Engineer: The target is Survivin from Ixodidae: MAVDLTLNTVLLHRTDLEMDLEENRLASFGQWPLTGNCKCTPQRMAEAGFYHCPTENEPDLVRCYVCFKELDGWEPDDDPFGEHSRATDCAFVQLRKKEQEMTRLDYIKLQCERAKNRARKLYEVRVAQLERAQREVKHELDKVRKERALSAAYNGP

The starting binder is a nanobody, numbered sequentially along its chain: EVQLVESGGGLVQAGDSLRLSCTASGRTSRIKFVAWFRQAPGKEREFVSVIRWNSPDTDYADSVRGRFSISADSAKNTVYLQMNSLKPEDTAVYYCAVSLQSYSDIYLWRFNIDHWGQGTQVTVSS

In silico complex, binder last:
């Protein structure tokens, strides 16, 4: 399935909803680039909460479905759960349970954390967009002020 | 894991130039953004400049735009901050920071700082 798993689409259009299931995360690794003898296999990635979300420049990019942490630059000896745990203080990592061992309460707690993290990431994206827009406005205002100052100097008393 | 070492700080006069270096070591293959921040006495740490690793994609705080230039030498795992036309208000401890997050928007790196350097002092006398 050609699902768009880029961060903006995930945040705005919830294209990652089915990634709460390990089998769906595993299915996302069809184009995983590390094919030799390695610890960072698609199965181990999925078990660690990651799905594959590659870009043109980052063919091994993965993202956690709960905390949205992104990692790439994988080496054959990297253990996916170990790298996830080292990189973040994620509720998925803290749970330390296999999917079949999760209670209904565990699942609900992870989905609550997922929802909170999605909201936080979306807020960060919106703030970044606003800051960029404010700088563009400030730049245009500075151009107008310079033009008026030049005009006033030439026509002044 | 990833260690950052800043160097090149010092005491200079207003109008002078100074070049800071940030050398990364350890697990550097995952670095996505390298940024400079600064903290003047009694103030919060503020953004100065950022570069996307292996890319000419850069950004600057308005207060330094046109005077400072950020660049990278990926072969040396080093990022430079060239500071020209220094002013007394540029006086601060300058910190190198890295983000391992692969967000397309260069502004998002600031929400995901993974490692900080120890800082280098820059003092600009009037």
């Amino acid at each position: 399935m050609a699902v768009d798993l880029t961060l903006n689409t995930v945040l705005l259009h919830r294209t990652d909803l089915e990634m709460d299931l390990e089998e769906n995360r595993l299915a996302s690794f069809g184009q995983w680039p590390l094919t030799g003898n390695c610890k960072c296999t698609p199965q181990r990635m999925a078990e660690a909460g990651f799905y594959h979300c590659p870009t043109e420049n980052e063919p091994d990019l993965v993202r956690c479905y709960v905390c949205f942490k992104e990692l790439d630059g994988w080496e054959p000896d990297d253990d996916p759960f170990g790298e996830h745990s080292r990189a973040t203080d994620c509720a998925f990592v803290q749970l330390r349970k296999k999917e079949q061992e999760m209670t209904r309460l565990d699942y609900i707690k992870l989905q609550c954390e997922r929802a909170k993290n999605r909201a936080r990431k979306l807020y960060e994206v919106r703030v970044a967009q606003l800051e960029r827009a404010q700088r563009e406005v400030k730049h245009e205002l500075d151009k107008v002020r310079k033009e008026r100052a030049l005009s006033a100097a030439y026509n002044g008393p | 894991e990833v260690q950052l070492v800043e160097s090149g700080g010092g005491l200079v006069q207003a109008g002078d130039s100074l070049r800071l270096s940030c050398t990364a070591s350890g697990r550097t293959s995952r670095i996505k953004f390298v940024a400079w921040f600064r903290q003047a006495p009694g103030k919060e740490r503020e953004f100065v400049s950022v570069i996307r690793w292996n890319s000419p994609d850069t950004d600057y705080a308005d207060s330094v735009r046109g005077r400072f230039s950020i660049s990278a030498d990926s072969a040396k795992n080093t990022v430079y901050l060239q500071m020209n036309s220094l002013k007394p208000e540029d006086t601060a401890v300058y910190y190198c920071a890295v983000s391992l997050q692969s967000y397309s928007d260069i502004y998002l790196w600031r929400f995901n700082i993974d490692h900080w350097g120890q800082g280098t002092q820059v003092t600009v006398s009037s």

Analyst: The structures and binding outcomes here are all predictions, with no experimental affinity data behind them.

Engineer: If I introduce Phe111→Tyr in the binder's CDR3, does predicted binding go down?

Analyst: No, it is predicted to hold steady. Phenylalanine rests against Glu124 and Val127 on a target helix, while the more polar tyrosine keeps only Glu124. The starting design remains the reference for comparison.

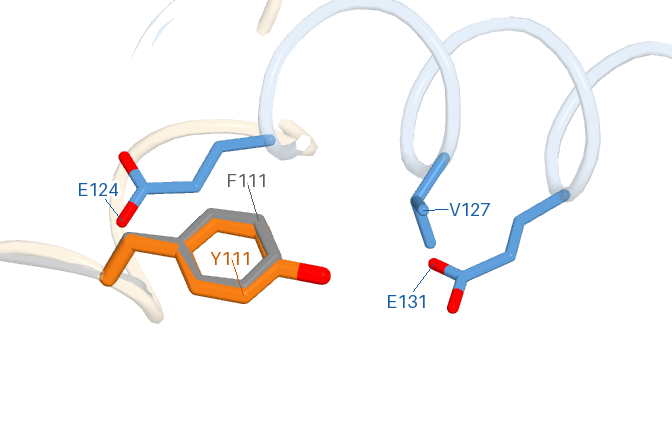
Phe111→Tyr near target Glu124, Val127 and Glu131, with the old side chain gray, the new one orange and target residues blue. Each close-up shows one of several predicted models, with close polar atoms joined by dashes; only those that persist from model to model count as bonds in the text.

Engineer: Would the variant with Gln101→Met, also in CDR3, be predicted to bind less well than the reference?

Analyst: No, comparable binding is predicted. Both side chains lie along the target's strand residues Lys69 and Glu70. Methionine gives up a hydrogen bond to the Glu70 backbone, which seems dispensable. The reference stays.

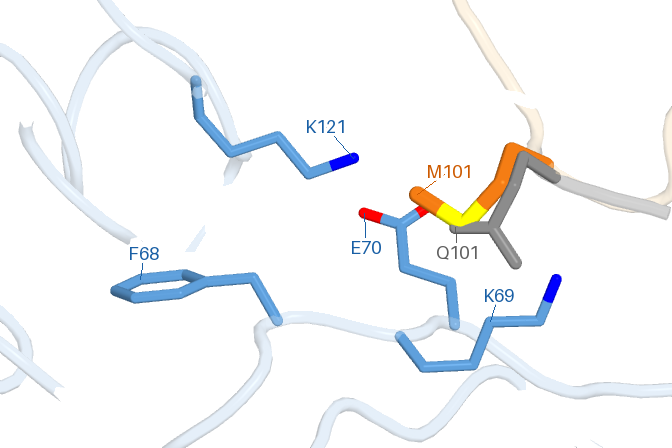
Gln101→Met beside target Lys69 and Glu70.

Engineer: Is Gln101→Asn/Asp105→Glu/Asp114→Ser, all in CDR3, expected to strengthen, weaken or preserve binding?

Analyst: It weakens it greatly, by this estimate, and is dropped. No reliable bound arrangement emerges. In the reference, Gln101 meets the target's strand, while Asp105 and Asp114 form salt bridges with target Arg132 and Lys69. Altering side-chain reach and removing a charge could upset these pairings, but no single change can be blamed.

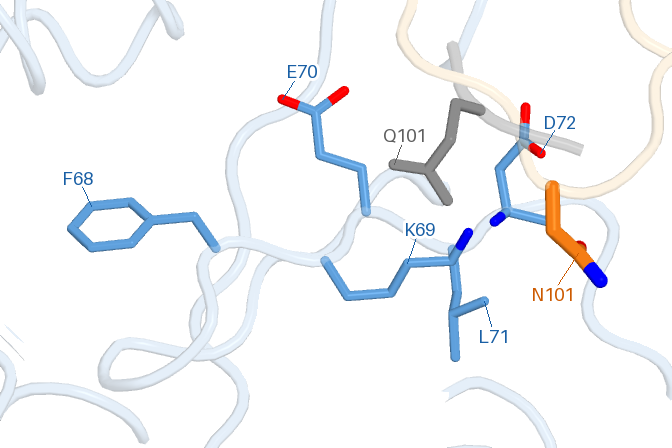
Gln101→Asn near target Lys69, Glu70 and Asp72.

Engineer: Is Arg30→Tyr in CDR1 predicted to make the binder stick better?

Analyst: No, predicted binding is far worse, and the binder's placement becomes uncertain. Arg30 hydrogen-bonds to the backbone of target Asp72 and forms salt bridges with Asp78 and Glu83. A neutral ring cannot complement that acidic patch, which probably explains the loss. The arginine stays.

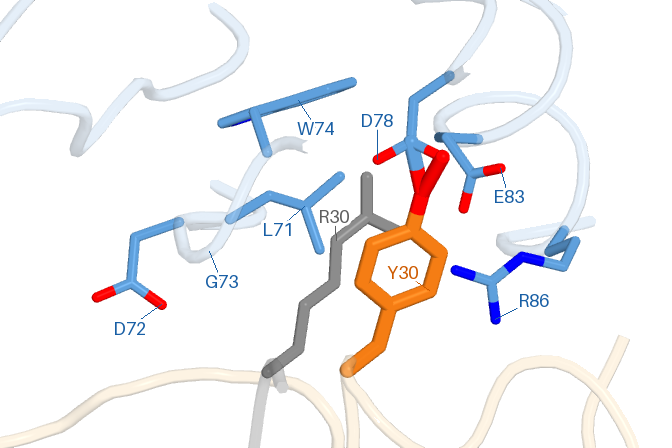
Arg30→Tyr near target Asp72, Asp78, Glu83 and Arg86.

Engineer: With Asn112→Tyr in CDR3, does computed binding go down?

Analyst: Yes, it is predicted to drop, so we keep the asparagine, which hydrogen-bonds to target Lys121. The bulkier tyrosine may not fit there, although its complex is too uncertain to show that.

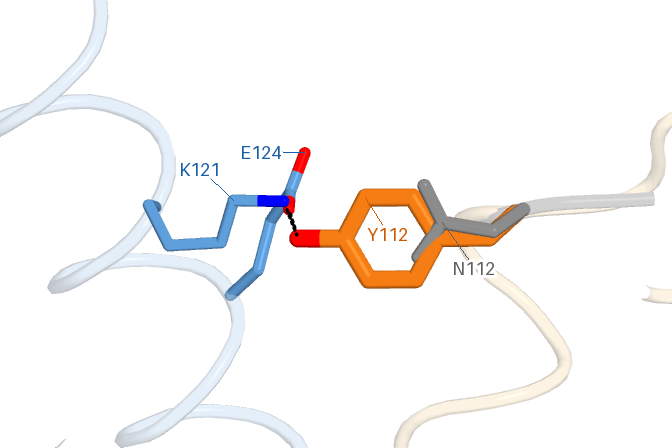
Asn112→Tyr near target Lys121 and Glu124.

Engineer: Would the variant with Tyr103→Glu in CDR3 be expected to bind less well?

Analyst: No, similar binding is expected. Tyrosine sits against target Leu7, Glu70 and Lys121, hydrogen-bonding to the lysine. Glutamate trades all that for a salt bridge with Lys121, suggesting the ring is not essential. The reference is unchanged.

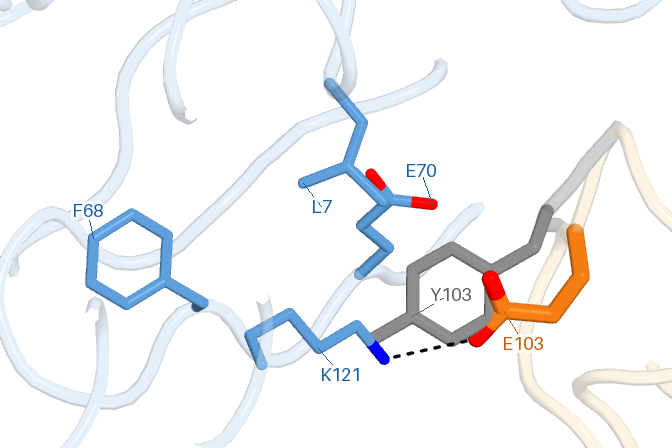
Tyr103→Glu among target Leu7, Glu70 and Lys121.

Engineer: What is your best estimate for Ser104→Asp/Asp105→Asn/Phe111→Tyr in CDR3?

Analyst: Stronger binding is predicted, and this becomes the reference. Position 105 exchanges its salt bridge with target Arg132 for a snug contact with Ala128 and a hydrogen bond to its backbone. Asp104 grazes Arg132, where serine had no lasting contact, and Tyr111 again keeps only Glu124. Since Phe111→Tyr alone made little difference, the other changes are likelier contributors, though they cannot be separated.

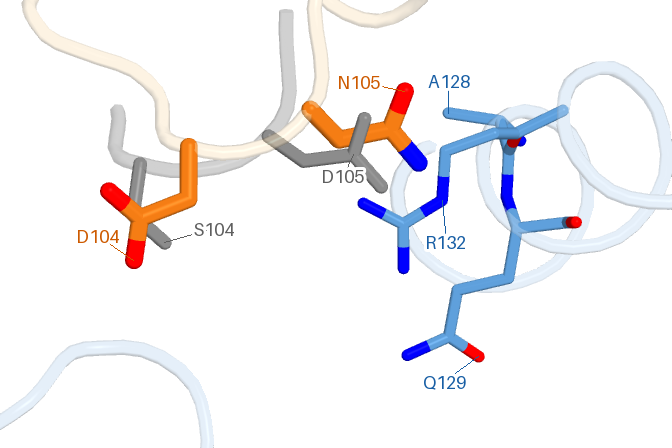
Asp105→Asn and Ser104→Asp near target Ala128, Gln129 and Arg132.

Engineer: Is Leu100→Asn in CDR3 expected to help the binder stick?

Analyst: Yes, it improves predicted binding and is carried forward. Neither side chain holds a steady contact with the target, though binder Asp104 now reaches target Thr55. The effect may come through loop shape, but the contacts don't establish that.

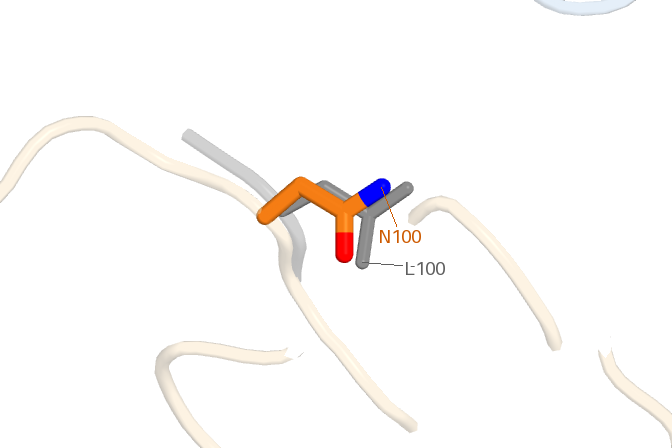
Leu100→Asn, with no target residue close enough to be drawn.

Engineer: If I add Trp109→Phe in CDR3, does modelled binding fall?

Analyst: No, it is predicted to rise, giving a new reference. Neither ring engages the target, so the effect is presumably indirect. The binder's Asp62 gains a salt bridge with target Arg135, and its Arg65 settles against that same residue. Meanwhile, binder Lys32 and Ser102 lose polar links to target Glu58, and Gln101 swaps hydrogen bonding for packing at target Glu70.

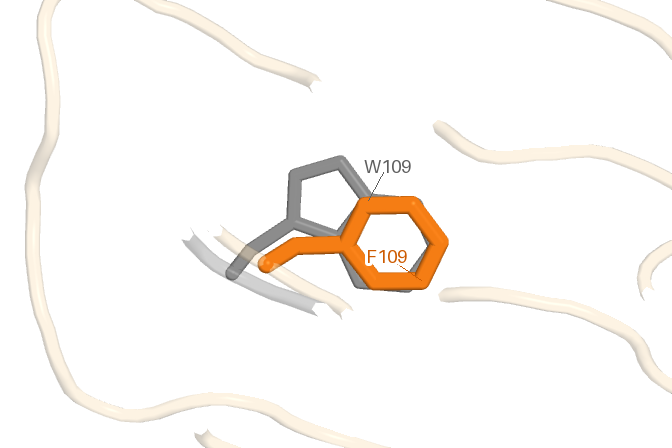
Trp109→Phe, with no target residue near enough to be shown.

Engineer: Would weaker binding be expected from Lys32→Tyr in CDR1?

Analyst: Yes, weaker binding is predicted, so lysine stays. It forms a salt bridge with Asp72 in the target's acidic loop. Tyrosine still touches and hydrogen-bonds to Asp72, but that apparently cannot replace the positive charge.

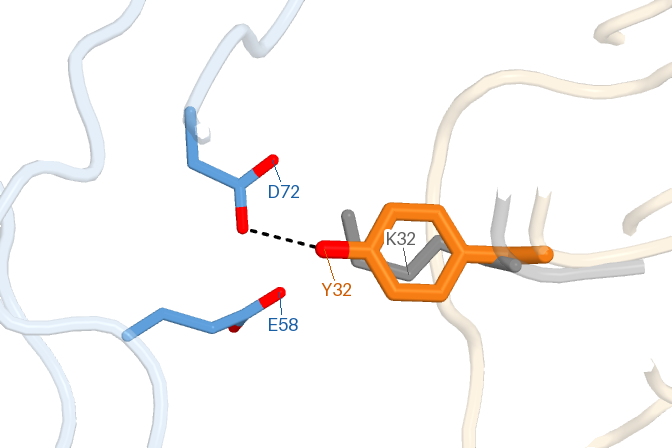
Lys32→Tyr near target Glu58 and Asp72.

Engineer: Does Asn100→Leu/Asn105→Asp/Tyr111→Phe in CDR3 strengthen, weaken or preserve predicted binding?

Analyst: It weakens it, by this estimate, and is set aside. These starting residues restore the salt bridge from 105 to target Arg132 and the contact from 111 to target Val127. However, position 105 loses its hold on target Ala128, position 100 no longer brushes target Asp72, and binder Asp62 and Arg65 lose their grip on target Arg135. This fits the earlier gains without isolating a cause.

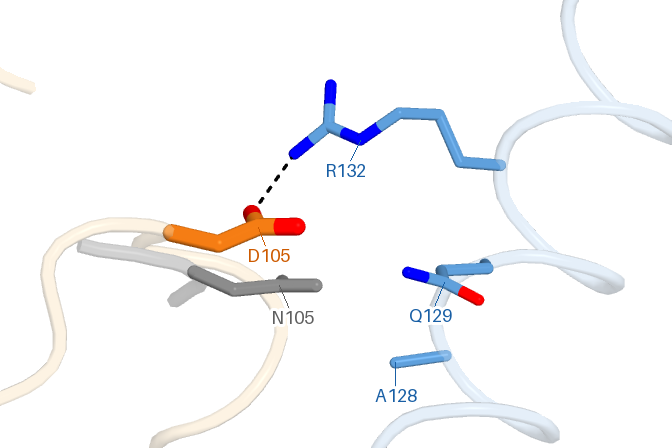
Asn105→Asp beside target Ala128, Gln129 and Arg132.

Engineer: Is Tyr107→Arg in CDR3 predicted to make the binder stick better?

Analyst: No, predicted binding stays roughly where it was, as does the reference. Tyrosine spreads over target Ala128, Glu131, Arg132 and Arg135, whereas arginine loses that packing and brings a like charge near Arg135. Binder Gln101 and Asn112 gain hydrogen bonds to the target's strand, though Asn112 releases target Lys121. The contacts don't clearly explain the tolerance.

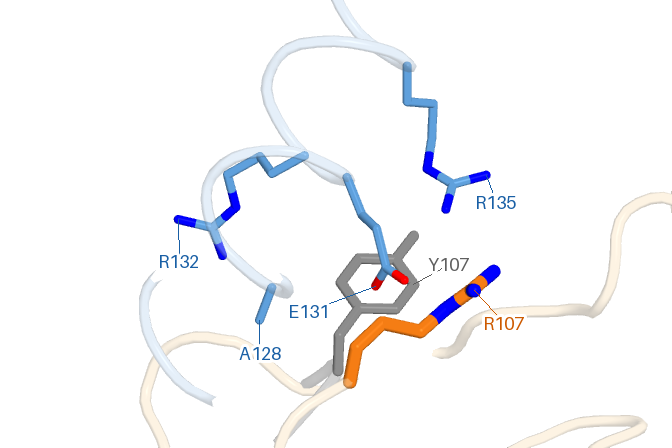
Tyr107→Arg near target Ala128, Glu131, Arg132 and Arg135.

Engineer: If I combine Arg30→Met in CDR1 with Arg110→Leu/Tyr111→Met in CDR3, does computed binding go down?

Analyst: Yes, it is predicted to drop sharply, with no dependable docking, so the reference stands. The changes remove the charges that pair Arg30 with target Asp78 and Glu83, and Arg110 with target Glu131, plus the ring against target Glu124. Losing Arg30 is a plausible cause given the tyrosine result there, but the others may contribute.

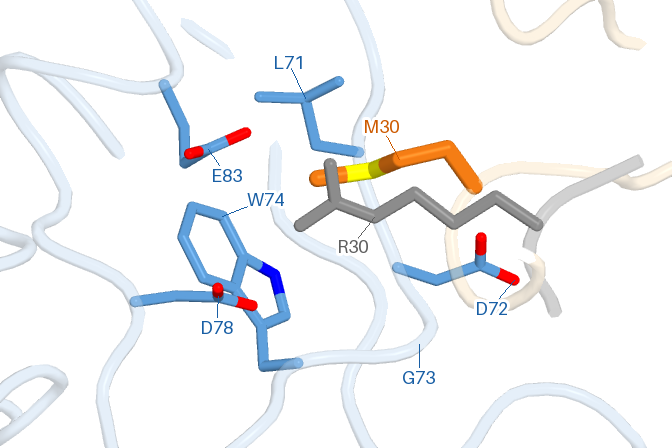
Arg30→Met near target Asp72, Asp78 and Glu83.

Engineer: Would the variant with Asn54→Ser in CDR2 and Ser102→Asn/Tyr103→Ala in CDR3 be expected to bind less well?

Analyst: No, better binding is expected, and this becomes the reference. Asn102 nestles against target Glu58, which the shorter serine only skims. Tyr103 by now has just a faint contact with target Lys121, so alanine gives up little. Position 54 has no steady target contact either way. The closer fit at Glu58 may help, but the credit belongs to the set.

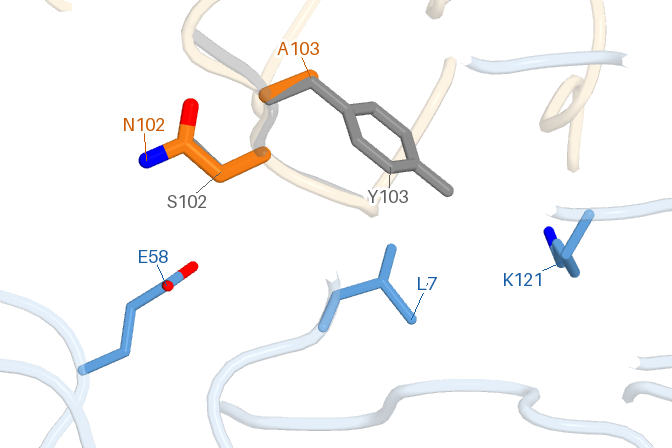
Ser102→Asn and Tyr103→Ala near target Leu7, Glu58 and Lys121.

Engineer: What is your estimate for Tyr107→Leu/Arg110→Ala/Tyr111→Pro in CDR3?

Analyst: Much weaker binding is predicted, and the set is dropped. On the target helix, Leu107 keeps Glu131 and Arg132 but trades Ala128 for Arg135. Ala110 loses a marginal contact with Glu131, and Pro111 still meets Glu124. These modest shifts hardly explain so large a loss. Proline might distort the loop, but it is not tried alone.

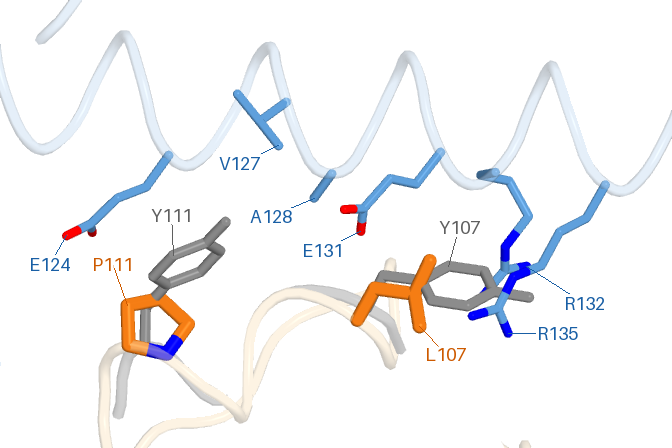
Tyr107→Leu and Tyr111→Pro along target Glu124, Ala128, Glu131, Arg132 and Arg135.

Engineer: Is Asn105→Asp/Leu108→Ala/Tyr111→Phe in CDR3 expected to make the binder stick better?

Analyst: No, it makes predicted binding worse, so the reference stays. Leu108 covers target Glu124, Val125 and Ala128, while alanine only just reaches Ala128. Asp105 regains the salt bridge to target Arg132 but loses the hydrogen bond to the Ala128 backbone, and Phe111 recovers target Val127. A looser fit on the helix is plausible, though the changes cannot be judged separately.

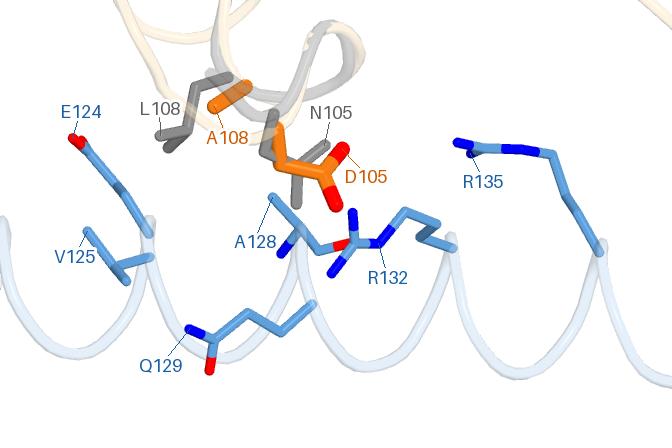
Asn105→Asp and Leu108→Ala near target Glu124, Val125, Ala128 and Arg132.

Engineer: Which design comes out best overall?

Analyst: The one carrying Asn54→Ser/Leu100→Asn/Ser102→Asn/Tyr103→Ala/Ser104→Asp/Asp105→Asn/Trp109→Phe/Phe111→Tyr. It is predicted to bind far better than the start, with a confidently modelled interface.

Its sequence is: EVQLVESGGGLVQAGDSLRLSCTASGRTSRIKFVAWFRQAPGKEREFVSVIRWSSPDTDYADSVRGRFSISADSAKNTVYLQMNSLKPEDTAVYYCAVSNQNADNIYLFRYNIDHWGQGTQVTVSS

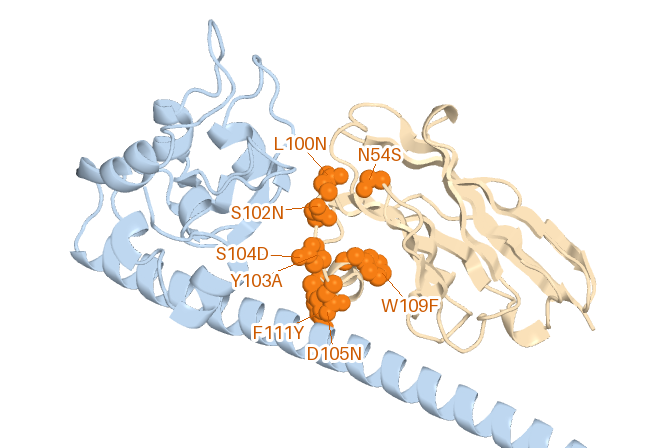
The whole final complex, with the target pale blue, the binder pale orange and the side chains that differ from the start as orange spheres.

Engineer: What does this target want from a binder?

Analyst: The predictions favor positive charge in CDR1 facing the target's acidic patch: Arg30 at Asp78 and Glu83, Lys32 at Asp72, and Arg27, which is never varied, at Glu75 and Asp78.

Along the target helix, they favor a close fit from CDR3, with hydrophobic Leu108 over Val125 and Ala128, an aromatic residue at 111 against Glu124, and small, polar Asn112 at Lys121. Neutral Asn105 at the Ala128 backbone looks preferable to aspartate, though the evidence for 105 and 108 comes from combined changes. Binder Tyr107 also covers this helix but tolerates arginine.

Elsewhere, binder Gln101, Asn102 and Asp114 meet target Glu70, Glu58 and Lys69, respectively, and position 103 needs no ring. Asn100 and Phe109 are favored despite little direct contact.

The predictions argue against neutralizing binder positions 30 or 32 and against a bulky ring at 112. More tentatively, they discourage shrinking Leu108, putting proline at 111, or changing 101, 105 and 114 together.